# Editing a nanobody against a bacterial acyl carrier protein

Target, acyl carrier protein: MTNRDKYDQVFMDCFAVPRDALNEAFVYQCVPAWDSVGHMGMIAALEDTFGIMMETDDIIEFGSYTIGVDKLKKYGVEL

Starting nanobody, numbered sequentially along its chain: DVQLVESGGGLVQPGGSLRLSCAASESISSKAVMAWYRQGPGEQRELVAVIDDKGRTRYADSVKGRFTISRDNAKNMVYLLMSNLRPEDTAVYYCNRFMDGPWGQGTQVTVSS

Folding the sequences together gives this model.
């Protein structure tokens, strides 16, 4: 699986959405499952998937699917 | 709607300890992710600590190993135990649901010799 495939799979699993929902409009609370609990679950899954530990500022600023792509670059994960 | 009231701040010497409390006006669901934030003079508000619905905790690097967040869902309380305090910990501390608003008054912590 590519890094992008792994990233997408985390979102699909955590939020029960199809891949075609994952675009610039997919933002925090756009579906009921992406609340604060779902957010922390998604972050934990990304950390496990890519072997990283995200800083608290990056966690709170992770407001959308597309913002997350940029945040992961900081941790050496190119999607 | 849940109101959160912070207390327990004060003046303390470097190396000292304080325990902050966050009281909810009504029952907080055990599903809520709770957090402490702080804002120093002329600074932006920053996330200090998070405790999730399963009790897992995360901390900003600047406080890791010195601060402990905890919760008591039966009493609708969230706590921040601060030890080995430093002058740079001087700030107004706020409790809130993670990634939510609005903000309360906060509680002032001043670390000064």
């Amino acid at each position: 699986m590519t890094n992008r495939d792994k990233y997408d799979q985390v979102f699909m699993d955590c939020f029960a959405v199809p891949r075609d929902a994952l675009n610039e409009a997919f933002v925090y609370q756009c579906v009921p499952a992406w609340d604060s609990v779902g957010h922390m679950g998604m972050i934990a899954a990304l950390e496990d998937t890519f072997g990283i530990m995200m800083e608290t500022d990056d966690i709170i600023e992770f407001g959308s699917y597309t913002i997350g792509v940029d945040k992961l670059k900081k941790y050496g994960v190119e999607l | 709607d849940v109101q959160l009231v912070e207390s327990g701040g004060g003046l303390v010497q470097p190396g000292g300890s304080l325990r902050l409390s966050c009281a909810a006006s009504e029952s907080i669901s055990s599903k809520a992710v709770m957090a402490w934030y702080r804002q120093g003079p002329g600074e932006q508000r920053e996330l200090v600590a998070v405790i999730d619905d399963k009790g897992r905790t995360r901390y900003a690097d600047s406080v890791k190993g010195r601060f402990t967040i905890s919760r008591d869902n039966a009493k609708n309380m969230v706590y921040l135990l601060m030890s080995n305090l430093r002058p740079e910990d001087t700030a107004v501390y706020y409790c809130n649901r993670f990634m939510d608003g609005p903000w309360g008054q906060g509680t002032q912590v001043t670390v000064s010799s």

Every structure and binding effect described here was computed rather than measured.

## F98L

The edit F98L, in the binder's CDR3, raised predicted affinity. The phenylalanine had lain against target S36, H39, M40, I59 and I60. Leucine kept only target M40, while the backbone of binder V33 gained a hydrogen bond to target S36. The smaller, still hydrophobic side chain may have let CDR1 settle differently in this design. F98L was carried forward.

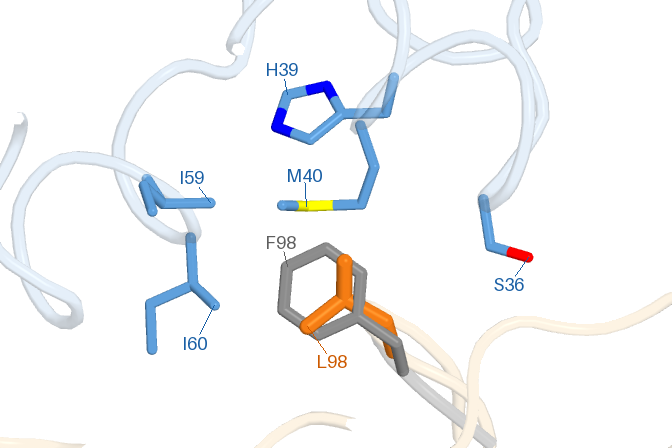
F98L beside target S36, H39, M40, I59 and I60, with the old side chain gray, the new one orange and target residues blue. Dashes in these pictures mark polar contacts in a single prediction; the text counts only contacts that most of the models share.

## M34L + R58H + D100E

Predicted affinity rose again with M34L + R58H + D100E. In CDR2, R58 had formed a salt bridge with target E47 and touched target M40 and I59. Histidine gave up the methionine, kept the isoleucine and hydrogen-bonded to the glutamate. Binder position 34 made no stable contact before or after, and binder E100 only grazed target S36.

Elsewhere, binder D52 gained contact with target M40, binder D53 drew back from target V37, and the binder's V33 hydrogen bond disappeared. No single edit could be credited, and all three joined F98L in the best design so far.

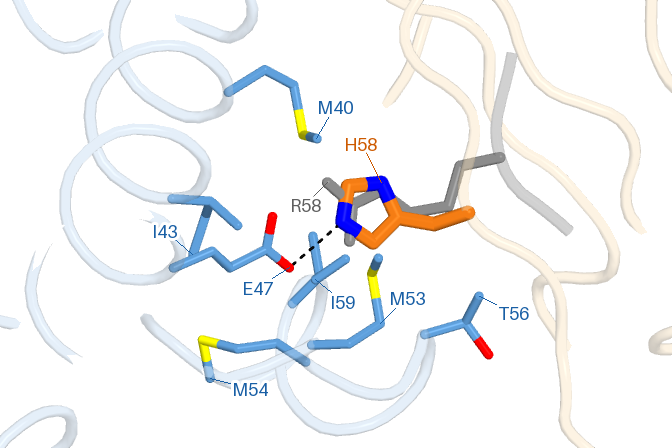
R58H with target M40, E47 and I59 among the surrounding residues.

## D52W

D52W, in CDR2, caused a large fall in predicted affinity and was not kept. The aspartate had rested against target M40, whereas the mutant could not be placed reliably on the target. Aromatic rings often pair well with methionine, but tryptophan may have been too bulky here.

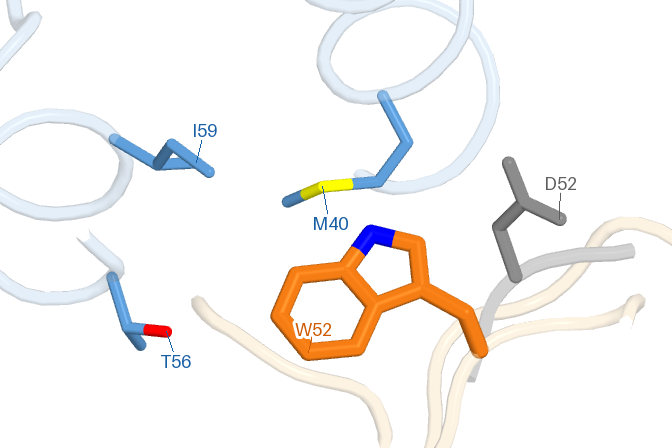
D52W near target M40, T56 and I59.

## R56Q + H58G + L98R

With R56Q + H58G + L98R, predicted affinity fell sharply. Binder R56 had touched target A44, H58 had bonded to target E47, and L98 had met target M40. No convincing complex emerged afterward. Glycine cannot supply a side-chain hydrogen bond, and arginine brought charge to a largely hydrophobic patch, so either could have contributed.

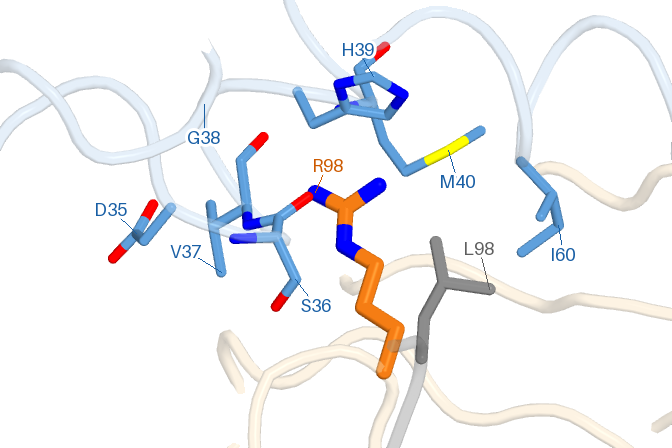
L98R, overlaid on the earlier design's pose, near target S36, H39, M40 and I60.

## V33P + E100D + G101Y

The mutant V33P + E100D + G101Y had far lower predicted affinity, and its binding geometry was uncertain. Of the three original residues, only V33 in CDR1 had made substantial contact, with target V37 and M40. Introducing proline and removing glycine both restrict the backbone, so distorted loops were a plausible cause.

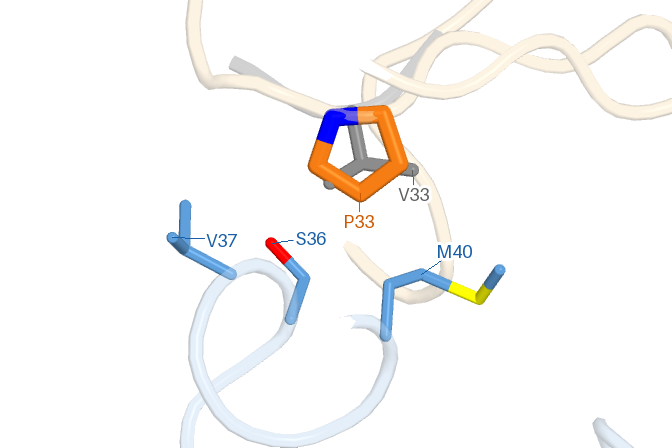
V33P beside target S36, V37 and M40.

## D52Y + R56H + L98F

Predicted affinity dropped steeply for D52Y + R56H + L98F. Binder D52 and L98 had both touched target M40, and R56 had reached target A44. Two larger rings might have crowded the methionine, but the mutant gave no dependable structure in which to check this.

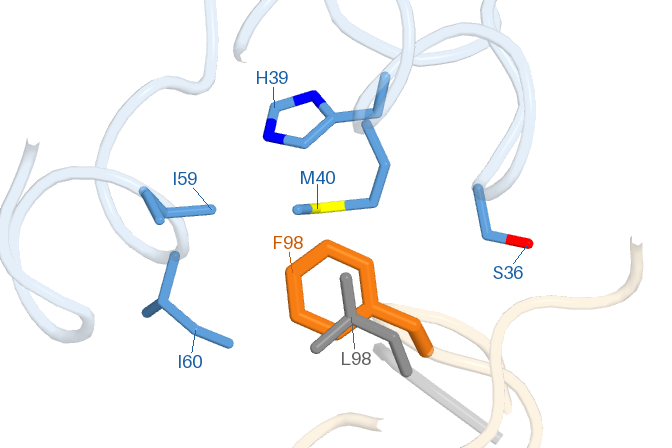
L98F among target S36, H39, M40, I59 and I60.

## K31L + R56H + Y59F

K31L + R56H + Y59F lowered predicted affinity greatly. Binder positions 31 and 59 only brushed target V37 and T56, respectively, before and after. Histidine at binder position 56 lost the arginine's contact with target A44. Removing two positive charges may also have weakened attraction to this acidic target, since the contacts alone hardly explained so large a fall.

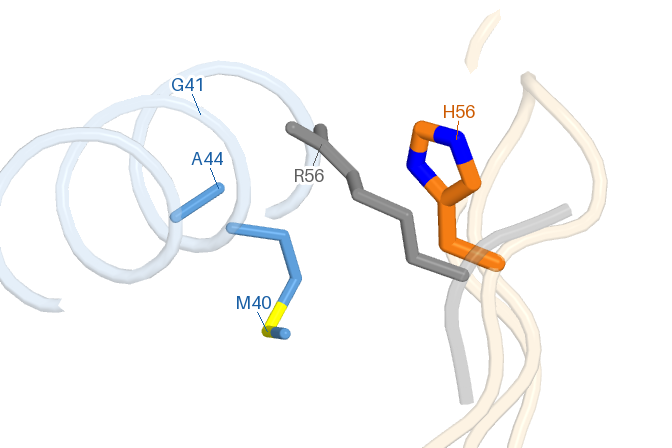
R56H near target M40, G41 and A44.

## H58N

On its own, H58N produced a large fall in predicted affinity. Histidine had hydrogen-bonded to target E47 while lying against target I59, and with asparagine no bound arrangement was trustworthy. Asparagine can also donate hydrogen bonds, which suggested that the ring's reach and packing surface mattered too.

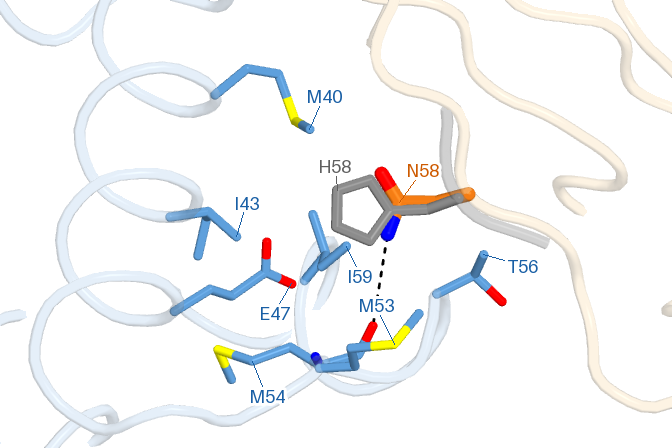
H58N with target M40, E47 and I59 nearby.

## V33L + D53L + H58W

Predicted affinity fell far below that of the best design so far with V33L + D53L + H58W. Binder V33 had fitted against target V37 and M40, D53 had skimmed target V37, and H58 had engaged target E47 and I59. The new contacts could not be established. The added hydrophobic bulk may simply not have fitted.

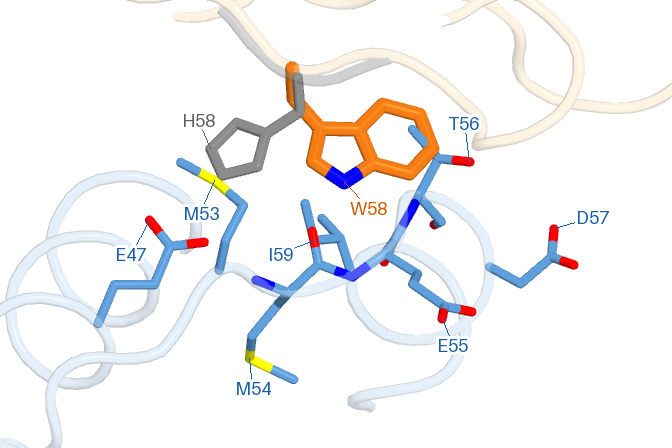
H58W, overlaid on the earlier design's pose, near target E47, T56 and I59.

## R56W

The single edit R56W sharply reduced predicted affinity. Arginine had lain against target A44, and the tryptophan mutant found no clear placement. A flexible, positive side chain probably suited this helix, which also carries target E47, better than a rigid, neutral ring.

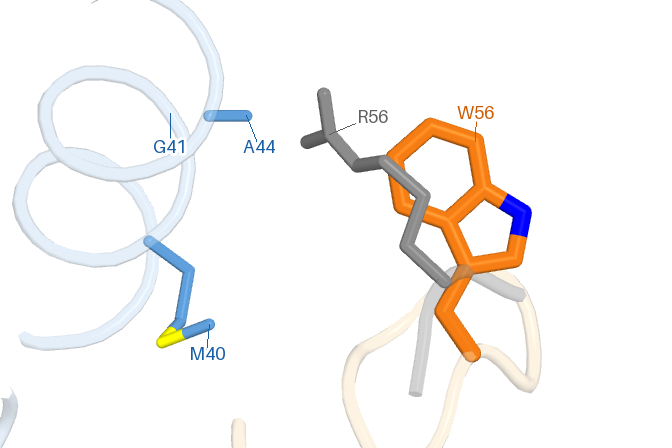
R56W beside target M40, G41 and A44.

## L98D

A large fall in predicted affinity followed L98D. Aspartate traded leucine's contact with target M40 for a hydrogen bond to target S36, and neighboring binder M99 lost its contacts with target Y28, H39 and I60. The new polar bond apparently could not repay the loss of hydrophobic packing across CDR3.

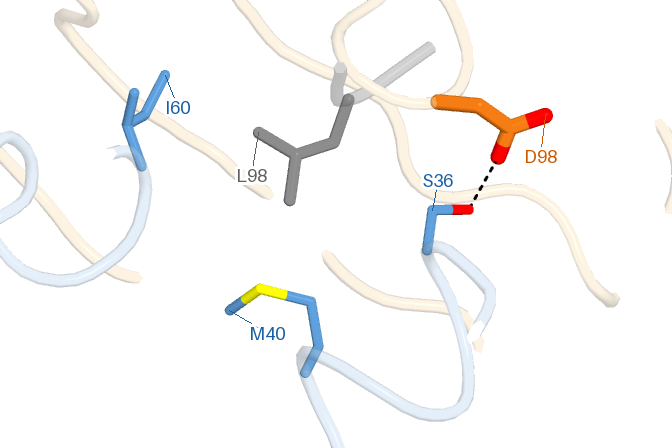
L98D near target S36, M40 and I60.

## D53G + H58N + Y59E

For D53G + H58N + Y59E, predicted affinity was much lower, and no reliable complex was obtained. Binder D53 and Y59 had made only glancing contact with target V37 and T56. H58N, which replaced the partner of target E47, had already been damaging alone and may have been enough to explain the result.

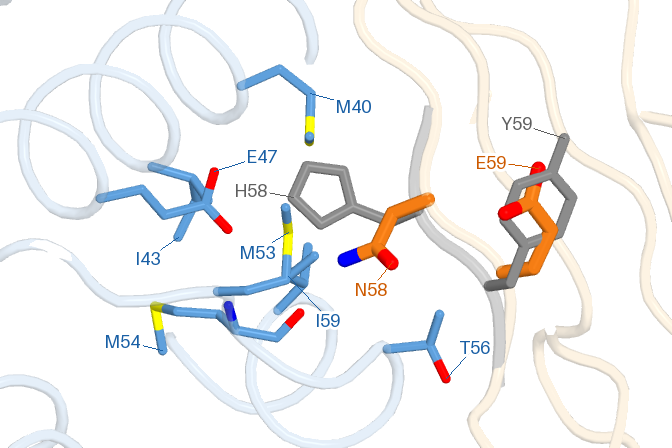
H58N + Y59E, overlaid on the earlier design's pose, near target E47, T56 and I59.

## K31V + V33S + D52E

K31V + V33S + D52E sent predicted affinity steeply down and left the binding mode unresolved. Binder K31 had been marginal at target V37, but binder V33 and D52 had both leaned on target M40. Serine offered less nonpolar surface and glutamate added length, so either might have spoiled that fit.

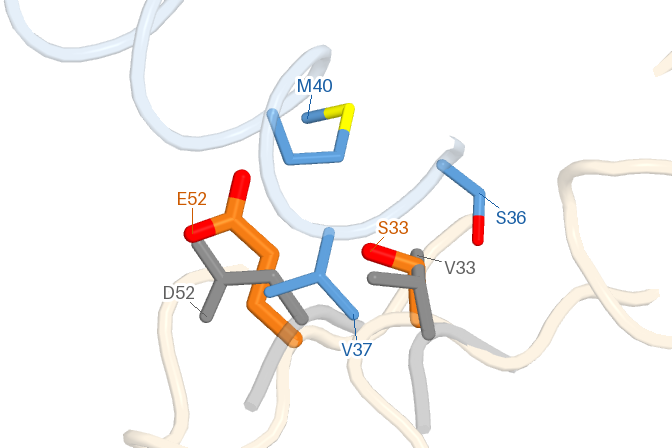
V33S + D52E, overlaid on the earlier design's pose, near target S36, V37 and M40.

## L98F

The reversion L98F left predicted affinity essentially unchanged. Phenylalanine reached target H39 and I59 as well as M40. Binder R56 gained salt bridges to target E47 and D48, while binder D61 came against the like-charged target E55, possibly offsetting the gains. Leucine's earlier advantage thus seemed to depend on the surrounding sequence. The best design so far retained L98.

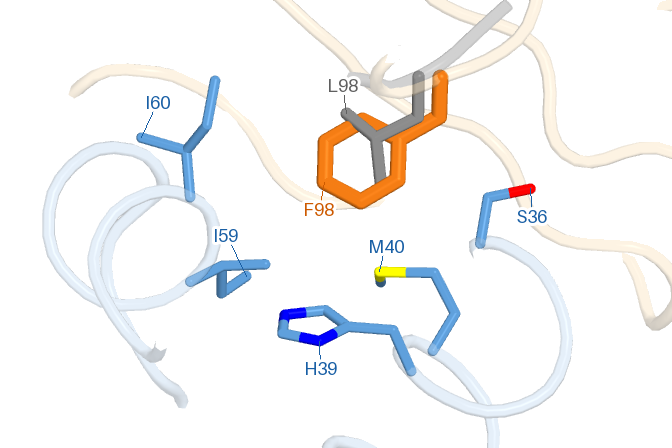
L98F beside target S36, H39, M40, I59 and I60.

## D52Y + Y59T + L98F

Predicted affinity fell with D52Y + Y59T + L98F. Binder position 52 still touched target M40, and position 59 still grazed target T56. Binder F98 met target S36, H39, M40 and I60, and the R56 salt bridges reappeared, but binder M99 lost target I60. Because L98F alone had been neutral, the cost probably came from the CDR2 edits or their combination with it.

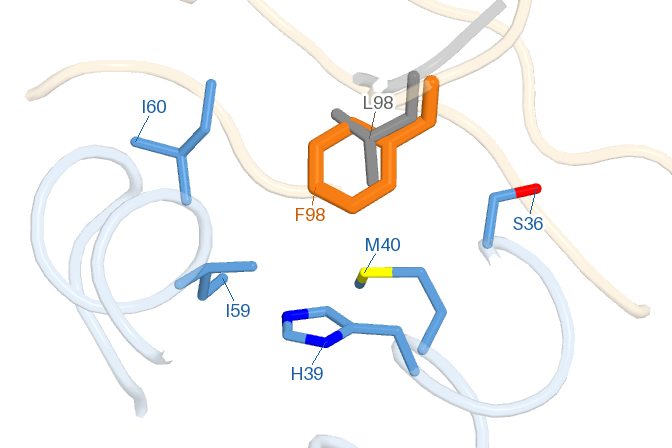
L98F with target S36, H39, M40, I59 and I60.

## R56N + L98Y + E100D

The combination R56N + L98Y + E100D brought a steep fall in predicted affinity and no credible bound structure. It shortened the binder side chains that had met target A44 and brushed target S36, and put a hydroxyl-bearing ring where leucine had met target M40. These effects could not be separated.

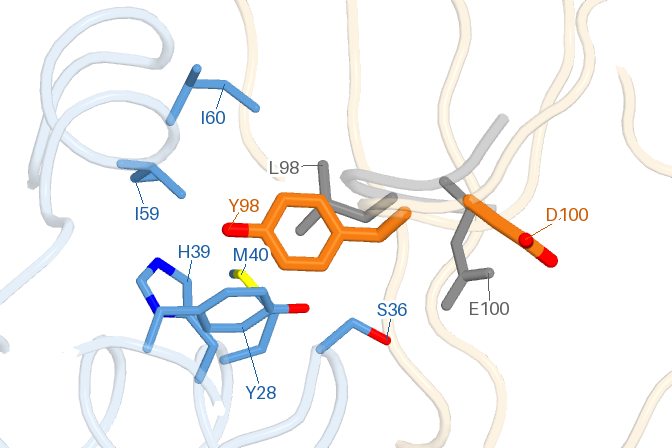
L98Y + E100D, overlaid on the earlier design's pose, near target Y28, S36, H39 and M40.

## V33I + L34M + L98F

Predicted affinity fell heavily with V33I + L34M + L98F, and the mutant's position on the target was uncertain. Binder M34 and F98 had coexisted in the starting design, so suspicion fell on I33. Its extra carbon may have crowded target V37 and M40, where valine had fitted, although V33I was never tested alone.

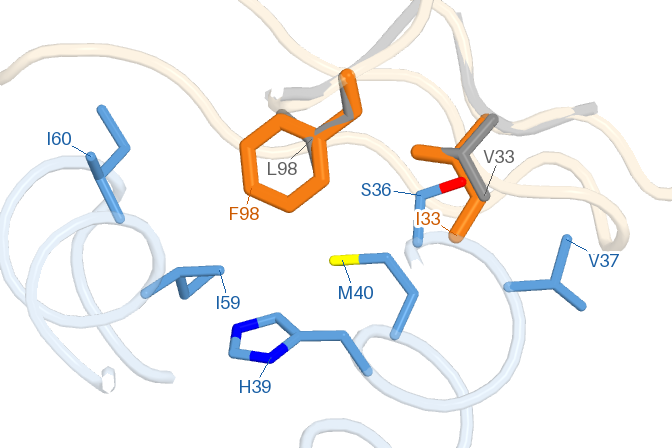
V33I + L98F near target S36, V37, H39 and M40.

## L98K

L98K cut predicted affinity severely. Leucine had rested on target M40, whereas lysine yielded no well-defined complex. Together with L98D, this suggested that the patch disfavored a charge of either sign.

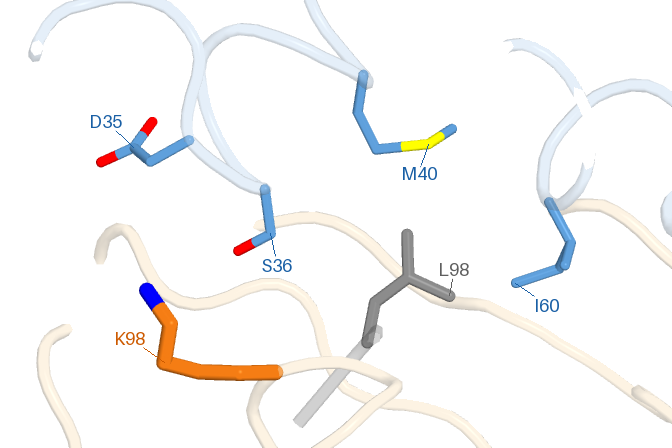
L98K, overlaid on the earlier design's pose, near target D35, S36, M40 and I60.

## T57I

With T57I, in CDR2, predicted affinity rose, and the edit was kept. Neither threonine nor isoleucine touched the target consistently, so contacts did not explain the gain. An indirect effect on the flanking binder residues R56 and H58 was one possibility.

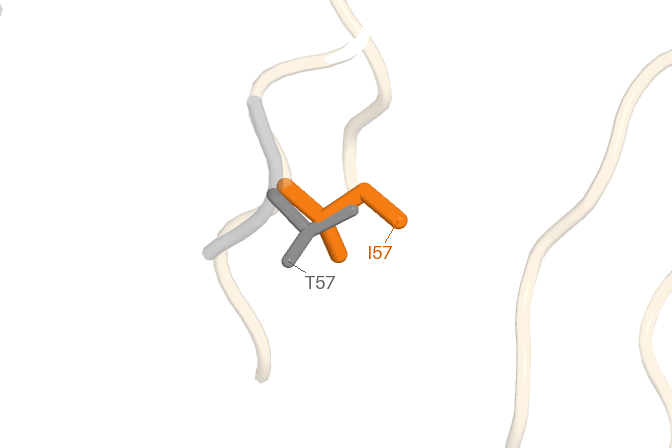
T57I, with no target residue close enough to be drawn.

## What the target wanted from a binder

The best design overall was M34L + T57I + R58H + F98L + D100E: DVQLVESGGGLVQPGGSLRLSCAASESISSKAVLAWYRQGPGEQRELVAVIDDKGRIHYADSVKGRFTISRDNAKNMVYLLMSNLRPEDTAVYYCNRLMEGPWGQGTQVTVSS

Its predicted affinity was far above that of the starting nanobody, although confidence in the modeled interface was only moderate.

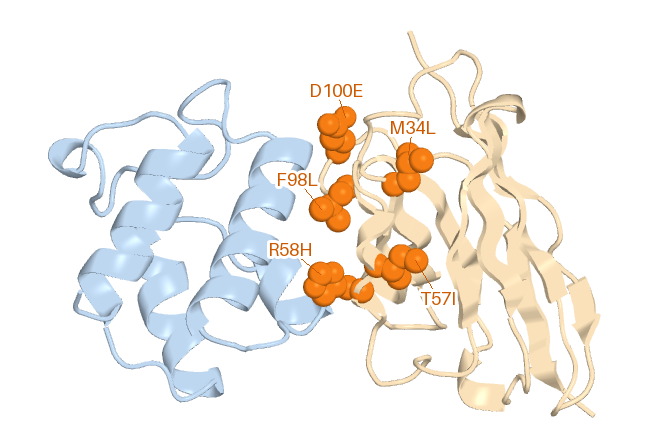
The final complex, with the target pale blue, the binder pale orange and side chains that differ from the start as orange spheres.

The predictions favored closely fitted packing around target M40, supplied by binder V33, D52 and L98. Position 33 did best with a small hydrophobic valine, though its replacements always came with other edits. Position 52 did best with the short aspartate, and position 98 accepted leucine or phenylalanine. Binder M99 extended the nonpolar surface to target Y28, H39 and I60, while framework Y37 and L47 met target I60 and T56, respectively.

Near target E47, the predictions favored binder H58, which combined a hydrogen bond to that glutamate with packing against target I59. They also favored a long, positive R56 beside target A44, and isoleucine at binder position 57. The changes to avoid, by these predictions, were charge at binder position 98, large rings at 52 or 56, a shorter side chain at 58, and probably any departure from valine at 33.